Mutating a minibinder against a Bacteroides DUF3737 protein

A lone tryptophan sits among the loops that form the binding site on this target, a DUF3737 family protein from Bacteroides. The same loops carry tyrosines, phenylalanines and several acidic residues. Every structure and binding outcome described here is computed, not measured.

Target sequence: MLRIEGKQIEAVDLDYLKREPDVIINTLNFELYSGLSIKQSIIDRLDLPAFLFHSEVVIRDCIIKEVQLSYCWFINGLEFTNNTILQEATFEAGGHNKKPFIMKENIFHGFLNFFDCQFGDTVYFSNNTLLEGCNLLGNKGEGYETLFDNGIIQHGNKGKLDLE

Starting binder, 82 residues: MDEERAERREVLVRNARETAERQGDEDPELFDLLDALEAADGMSEEELEAAEERLAAIRHRNAIYLVLKRSGIVVDEEIPLP

In silico complex, binder last:
Amino acid sequence: MLRIEGKQIEAVDLDYLKREPDVIINTLNFELYSGLSIKQSIIDRLDLPAFLFHSEVVIRDCIIKEVQLSYCWFINGLEFTNNTILQEATFEAGGHNKKPFIMKENIFHGFLNFFDCQFGDTVYFSNNTLLEGCNLLGNKGEGYETLFDNGIIQHGNKGKLDLE
Amino acid sequence: MDEERAERREVLVRNARETAERQGDEDPELFDLLDALEAADGMSEEELEAAEERLAAIRHRNAIYLVLKRSGIVVDEEIPLP
Repeated sequence: MLRIEGKQIEAVDLDYLKREPDVIINTLNFELYSGLSIKQSIIDRLDLPAFLFHSEVVIRDCIIKEVQLSYCWFINGLEFTNNTILQEATFEAGGHNKKPFIMKENIFHGFLNFFDCQFGDTVYFSNNTLLEGCNLLGNKGEGYETLFDNGIIQHGNKGKLDLE
Repeated sequence: MDEERAERREVLVRNARETAERQGDEDPELFDLLDALEAADGMSEEELEAAEERLAAIRHRNAIYLVLKRSGIVVDEEIPLP
């Protein structure tokens, strides 16, 4: 389990993970076997595109400038709760979760991108503030339709969920 | 094939075609999958799940190649499907 708590970090990226002793990773195919927990931290870039996360991913109570998690598989689910994202966040072409994908009580200042996502277990999306909206429920009929194999539970959000 | 499975297959075929259009290159594993999907008269639940997993795996491997290429890293061995 990699635990990042109460830190100020320029980038959480592949190079960051390679330097950490508590990380079990295959850097050829971007497979992270150990869990990832980021809490109460300030991060400029969370930048792990095309990662396959085998274990839990928890990102909570953080201020993050930019999130790049395109093409990521969250096999053991995601908890993304009470974060403030200052610019764009992308989960494009990702999901593939076998446990819940949870996004609650976040503030997204930039566009939140779910283009081409396929969610294998329940998505919880509640009480988020989306200043530039997102495309969780639609992207003008373009790309893959977002798949919710075990449904979506959403309520209390402020901002657009469908780009129409 | 029941109505729910028929819809799932239709989405899978559309997603596979979209993936092929975006890549622009020949991917023999992707085209083999498309050929099988378009030729099928029906699919069992197990066959449908396997095909969905195979498409997702192909997309993910191609994304890894793209990330490595953009980073200037030379890939000299085949990356296995997840």

In the starting model, the binder's helix 3 places A56 and H60 against that tryptophan, target W73, and continues across target Y71, N29, F30 and P49. Helix 1 gathers around target Y144 and forms salt bridges with target E145 and D116. All mutations are in the binder, and each mutant is made from the current lead, the best design so far.

1. If I79->L were the only difference from the starting design, would binding remain the same? Prediction: No, it would decrease. I79 lies in a binder loop and only grazes target L28 and N29, while leucine grazes L28 alone. Such faint contacts do not explain the loss. The starting design remains the current lead.

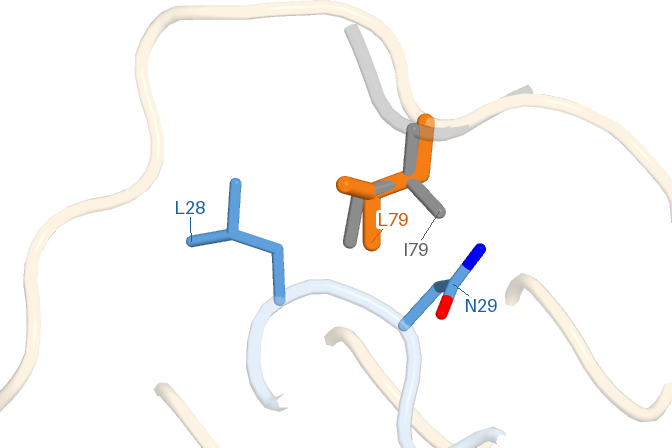
I79->L near target L28 and N29, with the old side chain in gray, the new one in orange and target residues in blue. The close-ups each come from a single predicted structure, whose polar contacts are dashed; some don't hold up in repeat predictions, and the text doesn't count them.

2. True or false: compared with the current lead, N15->M changes binding very little. Prediction: False; binding improves. On helix 1, N15 rests against target Y144 and makes a backbone hydrogen bond with it. Methionine keeps only the packing. Binder V11 now meets Y144 too, while binder T19 and R59 lose their contacts with it. A more nonpolar setting may suit the tyrosine ring. M15 is carried forward.

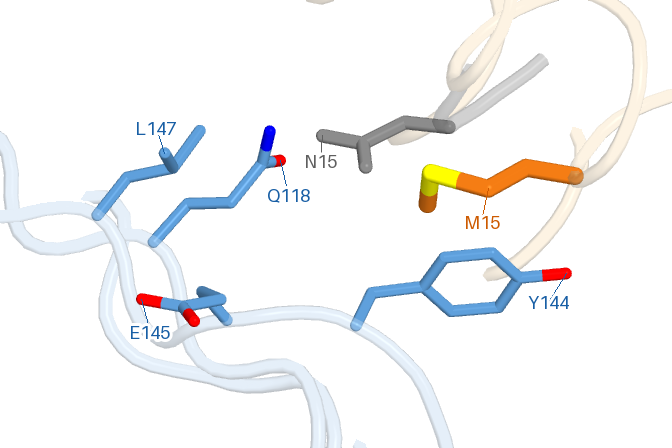
N15->M with target Q118, Y144, E145 and L147.

3. What happens to binding when the binder carries both I64->V and I79->F? Prediction: Binding probably deteriorates sharply. In the current lead, I64 on helix 3 lies against target N29 and F30, and I79 also touches N29. The mutant cannot be placed reliably on the target, so there are no new contacts to read, and neither mutation can be singled out. Both are dropped.

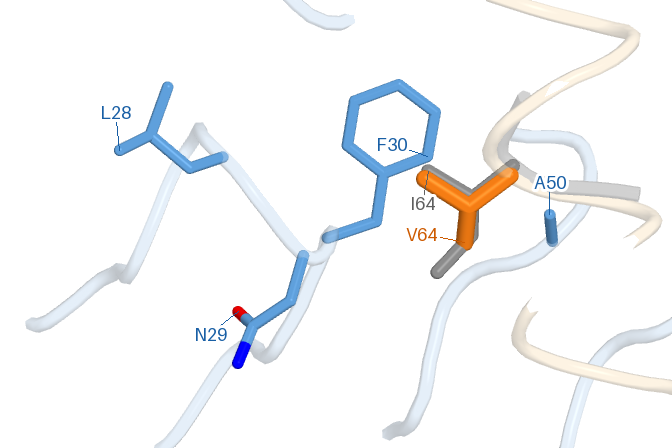
I64->V with target L28, N29, F30 and A50.

4. If L12->R were the only difference from the current lead, would binding remain the same? Prediction: No, it would increase. L12 on helix 1 has no lasting contact with the target, whereas arginine reaches target Q118. Along the helix, binder R8 meets target L147, M15 meets target F115, and R14 hydrogen-bonds to the backbone of target G143. Binder V11 leaves target Y144, and H60 loses a bond to the backbone of target Y71. A long, positive side chain may help seat the helix near the acidic target D149. R12 joins M15 in the current lead.

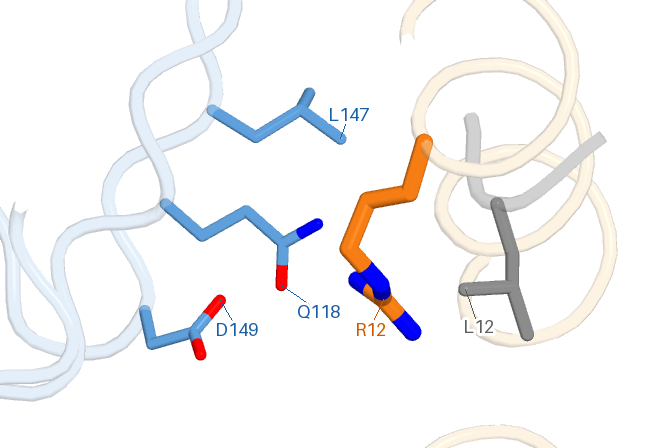
L12->R with target Q118, L147 and D149, the old binder overlaid on the new pose.

5. True or false: I64->L makes little difference to how the current lead binds. Prediction: False; binding deteriorates. Leucine keeps the contacts with target N29 and F30 and adds A50. Binder H60 regains its bond to the backbone of target Y71, while T19 loses touch with that tyrosine. Leucine and isoleucine are the same size, so the branching pattern probably matters here. I64 stays.

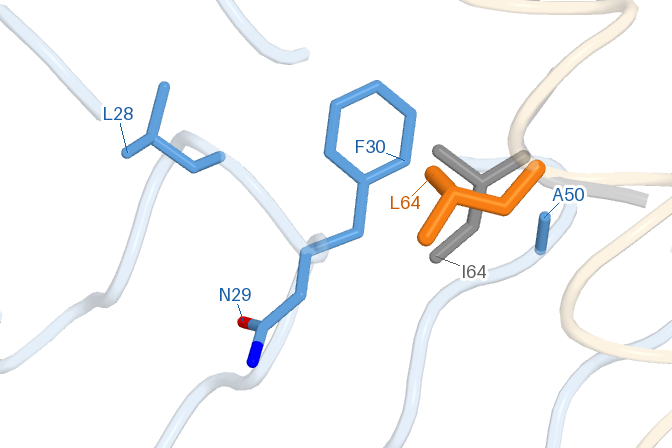
I64->L with target L28, N29, F30 and A50.

6. What happens to binding when the binder carries T19->F? Prediction: Binding probably weakens. T19 on helix 1 touches target Y71 and hydrogen-bonds to target D116. Phenylalanine gives up the bond and spreads over target Y71, E92, A93 and F115. Wider contact is no guarantee of a better fit, and the rigid ring may be too bulky for this partly acidic spot. T19 is retained.

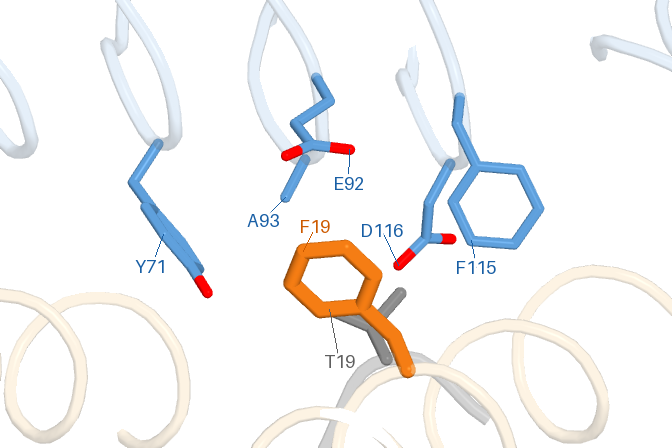
T19->F with target Y71, E92, A93, F115 and D116.

7. If the current lead differed only by R59->T, would binding hold steady? Prediction: No, it would decrease. R59 on helix 3 forms a salt bridge with target D116, while the short, neutral threonine finds no consistent partner. Helix 1 contacts also shift: binder R8 and R12 engage target D149, but the contacts gained with target L147, G143 and F115 in mutant 4 disappear. The missing charge pair is a likely cause, and R59 is kept.

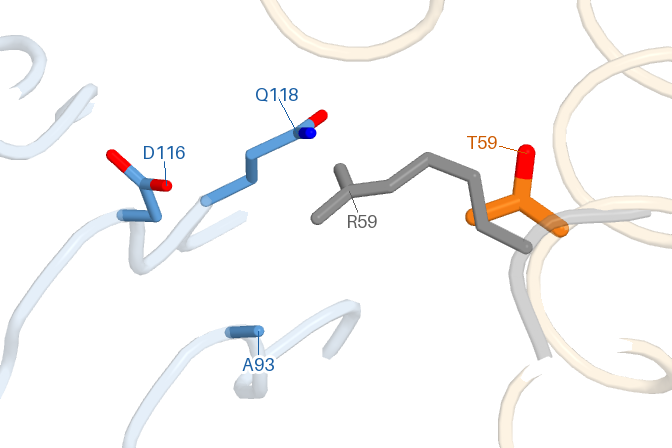
R59->T with target A93, D116 and Q118.

8. True or false: compared with the current lead, A63->L leaves binding nearly unchanged. Prediction: False; binding deteriorates greatly. A63 on helix 3 sits against target Y71. Leucine touches both Y71 and target A50, but binder A56, two turns away, loses target W73. The larger side chain may prop the helix away from a surface that alanine lets it approach closely. The mutation is discarded.

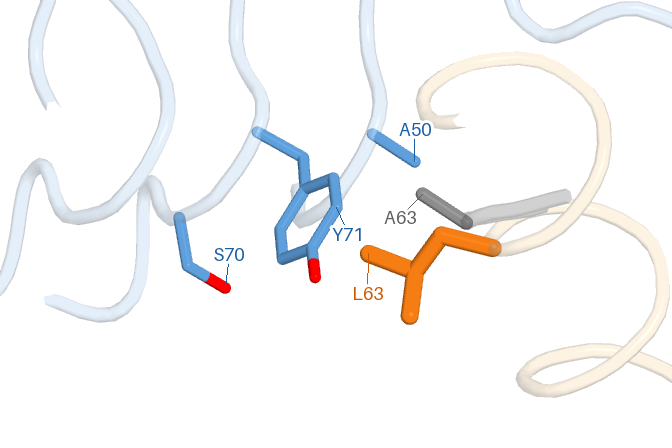
A63->L with target A50, S70 and Y71.

9. How does binding respond when the binder carries V67->W? Prediction: It probably falls steeply. V67 on helix 3 nestles against target F30 and P49, a nonpolar pair. Tryptophan keeps P49 but trades F30 for the polar target Q68, and binder Q23 replaces T19 against target Y71. The indole ring seems too large for the place that valine fills. V67 stays.

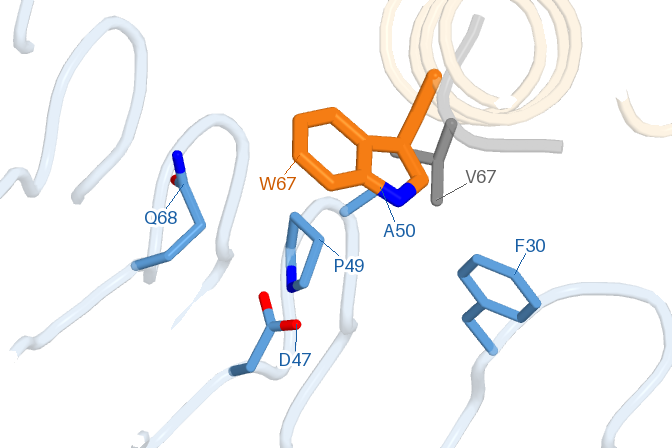
V67->W with target F30, D47, P49, A50 and Q68.

10. If H60->G were the only change to the current lead, would binding remain the same? Prediction: No, it would decrease greatly. H60 hydrogen-bonds to the backbone of target A50 and lies against A50 and W73. With glycine, no trustworthy model of the complex emerges. Removing the side chain probably removes an anchor, and glycine may also loosen helix 3. The current lead is unchanged.

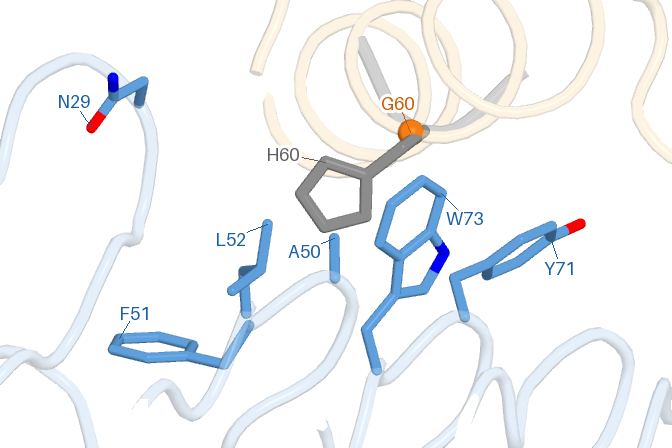
H60->G overlaid on the earlier design's pose, with target N29, A50, F51, L52, Y71 and W73.

11. True or false: compared with the current lead, R12->K changes binding very little. Prediction: True. Lysine preserves the contact with target Q118 and adds target L147, while binder R14 stops packing against target Y144. Both side chains are long and positive, which may be what sets them apart from the original leucine. With no clear gain, R12 remains.

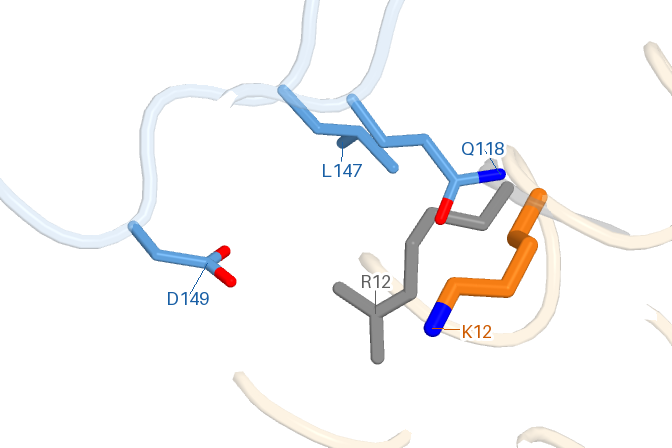
R12->K with target Q118, L147 and D149.

12. What happens to binding when the binder carries R59->Q together with I79->R? Prediction: Binding probably becomes much weaker. The current lead pairs R59 with target D116 and rests I79 on target N29, but the mutant's position is too uncertain to assign contacts. Neutral glutamine cannot form a salt bridge, which recalls mutant 7, though the effects of the two mutations cannot be separated. Neither is kept.

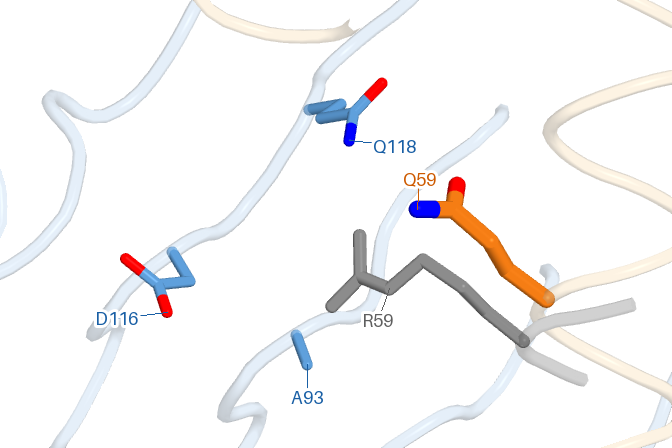
R59->Q with target A93, D116 and Q118.

13. If T19->L were the only difference from the current lead, would binding remain the same? Prediction: Yes, roughly. Leucine exchanges threonine's contact with target Y71 and hydrogen bond to D116 for packing against target E92, F115 and D116. Binder R14 loses its packing with target Y144. The hydrogen bond appears replaceable, which points to size or shape as phenylalanine's problem in mutant 6. T19 stays.

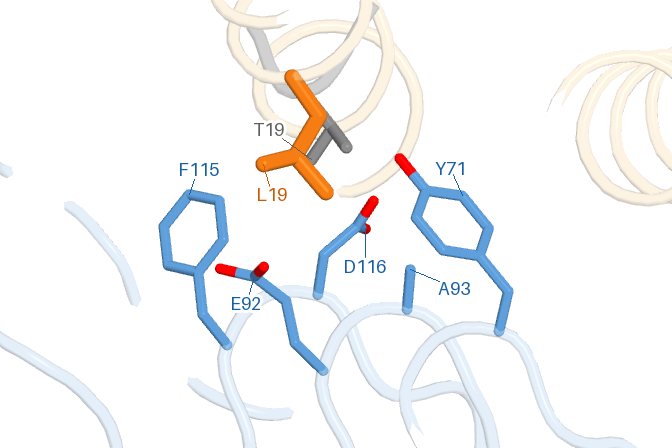
T19->L with target Y71, E92, A93, F115 and D116.

14. True or false: I79->N has little effect on how the current lead binds. Prediction: True. The loop residue lets go of target N29, and binder H60 shifts its packing from target W73 to L52. The loop contact therefore looks dispensable, leaving the cost of leucine in mutant 1 unexplained. The current lead keeps I79.

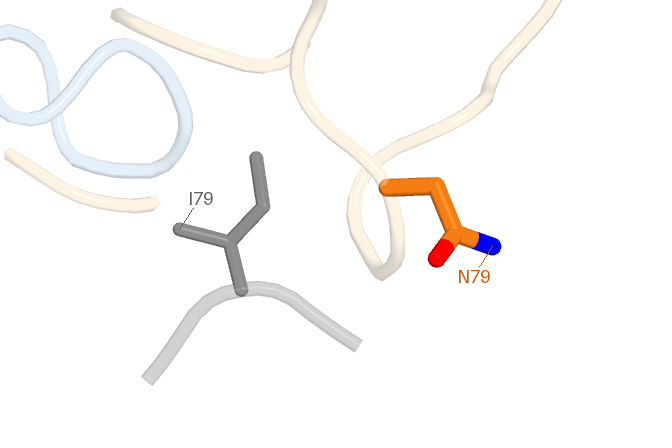
I79->N with the old binder overlaid on the new pose and no target residue near enough to draw.

15. What happens to binding when the binder carries I64->V alone? Prediction: Binding probably stays level. Valine still meets target N29 and F30, and binder P82 picks up target L52. Like isoleucine and unlike leucine, valine branches next to the backbone, which may explain the tolerance. This suggests that I79->F, or the combination, hurts mutant 3, although that mutant also lacks R12. I64 is retained.

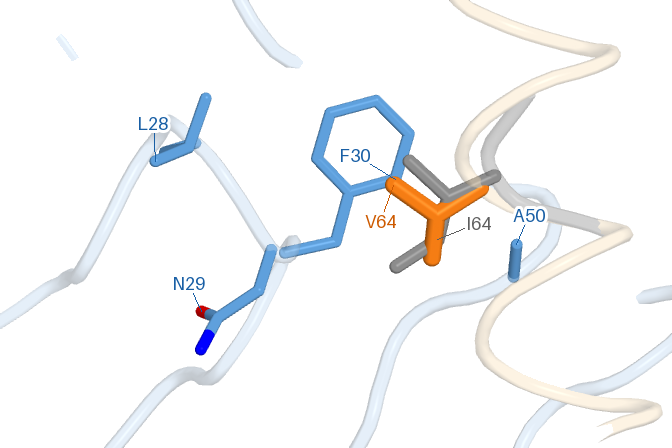
I64->V with target L28, N29, F30 and A50.

16. If M15->N and H60->R were the only differences from the current lead, would binding remain the same? Prediction: No, it would increase. Arginine keeps histidine's bond to the backbone of target A50 and its packing with A50 and W73. It adds hydrogen bonds to the backbones of target N29 and F30, a salt bridge with E31 and contact with L52. The restored N15 touches target D116 but lacks methionine's contacts with F115 and Y144, and binder T19 leaves target Y71. Arginine's network is a plausible source of the gain, but neither mutation is tested alone on this lead. Both are carried forward.

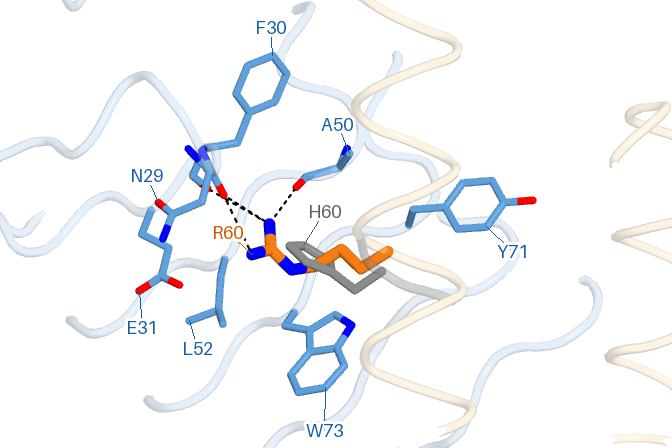
H60->R with target N29, F30, E31, A50, L52, Y71 and W73.

17. True or false: with N15 and R60 now in the current lead, I64->L changes binding very little. Prediction: False; binding deteriorates severely. Leucine touches target N29 and F30 just as isoleucine does, so the contacts do not account for the drop. The direction agrees with mutant 5 and again suggests a preference for branching near the backbone. I64 stays.

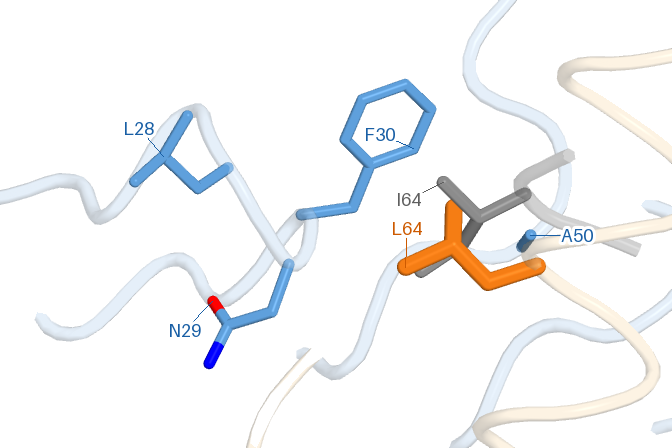
I64->L with target L28, N29, F30 and A50.

The best design overall is mutant 16, which is predicted to bind far better than the start and has a confidently modelled interface. Because position 15 returns to asparagine, it differs from the start only by L12->R and H60->R.

Final sequence: MDEERAERREVRVRNARETAERQGDEDPELFDLLDALEAADGMSEEELEAAEERLAAIRRRNAIYLVLKRSGIVVDEEIPLP

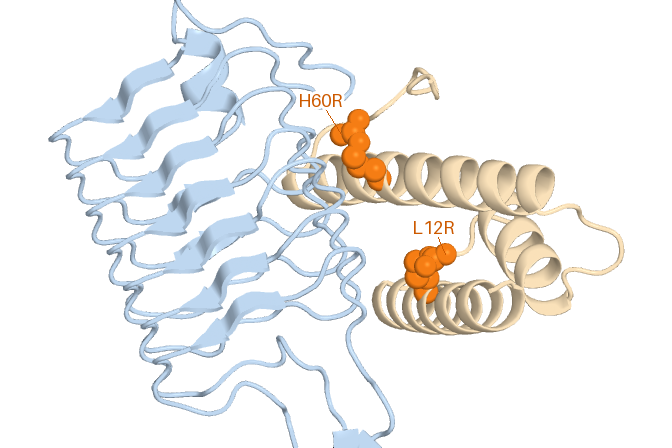
The whole final complex, with the target in pale blue, the binder in pale orange and the side chains that differ from the start as orange spheres.

The predictions favor a binder that offers this target long, positive side chains alongside compact nonpolar ones. On helix 3, that means arginine at 59 for target D116 and, in the best design, arginine at 60 to reach target E31, W73 and the nearby backbone. The same helix does best with a small residue at 63 against target Y71, isoleucine or valine at 64 against target N29 and F30, and valine at 67 against target F30 and P49. Binder A56 and L68 complete this face but are untested.

On helix 1, the predictions favor arginine or lysine at 12 beside target Q118, and threonine or leucine at 19 beside target D116. Methionine at 15 helps in the starting design, but its value alongside R60 is unknown. The changes to avoid are glycine at 60, loss of the charge at 59, leucine at 64 or 79, and excess bulk in the form of phenylalanine at 19, leucine at 63 or tryptophan at 67.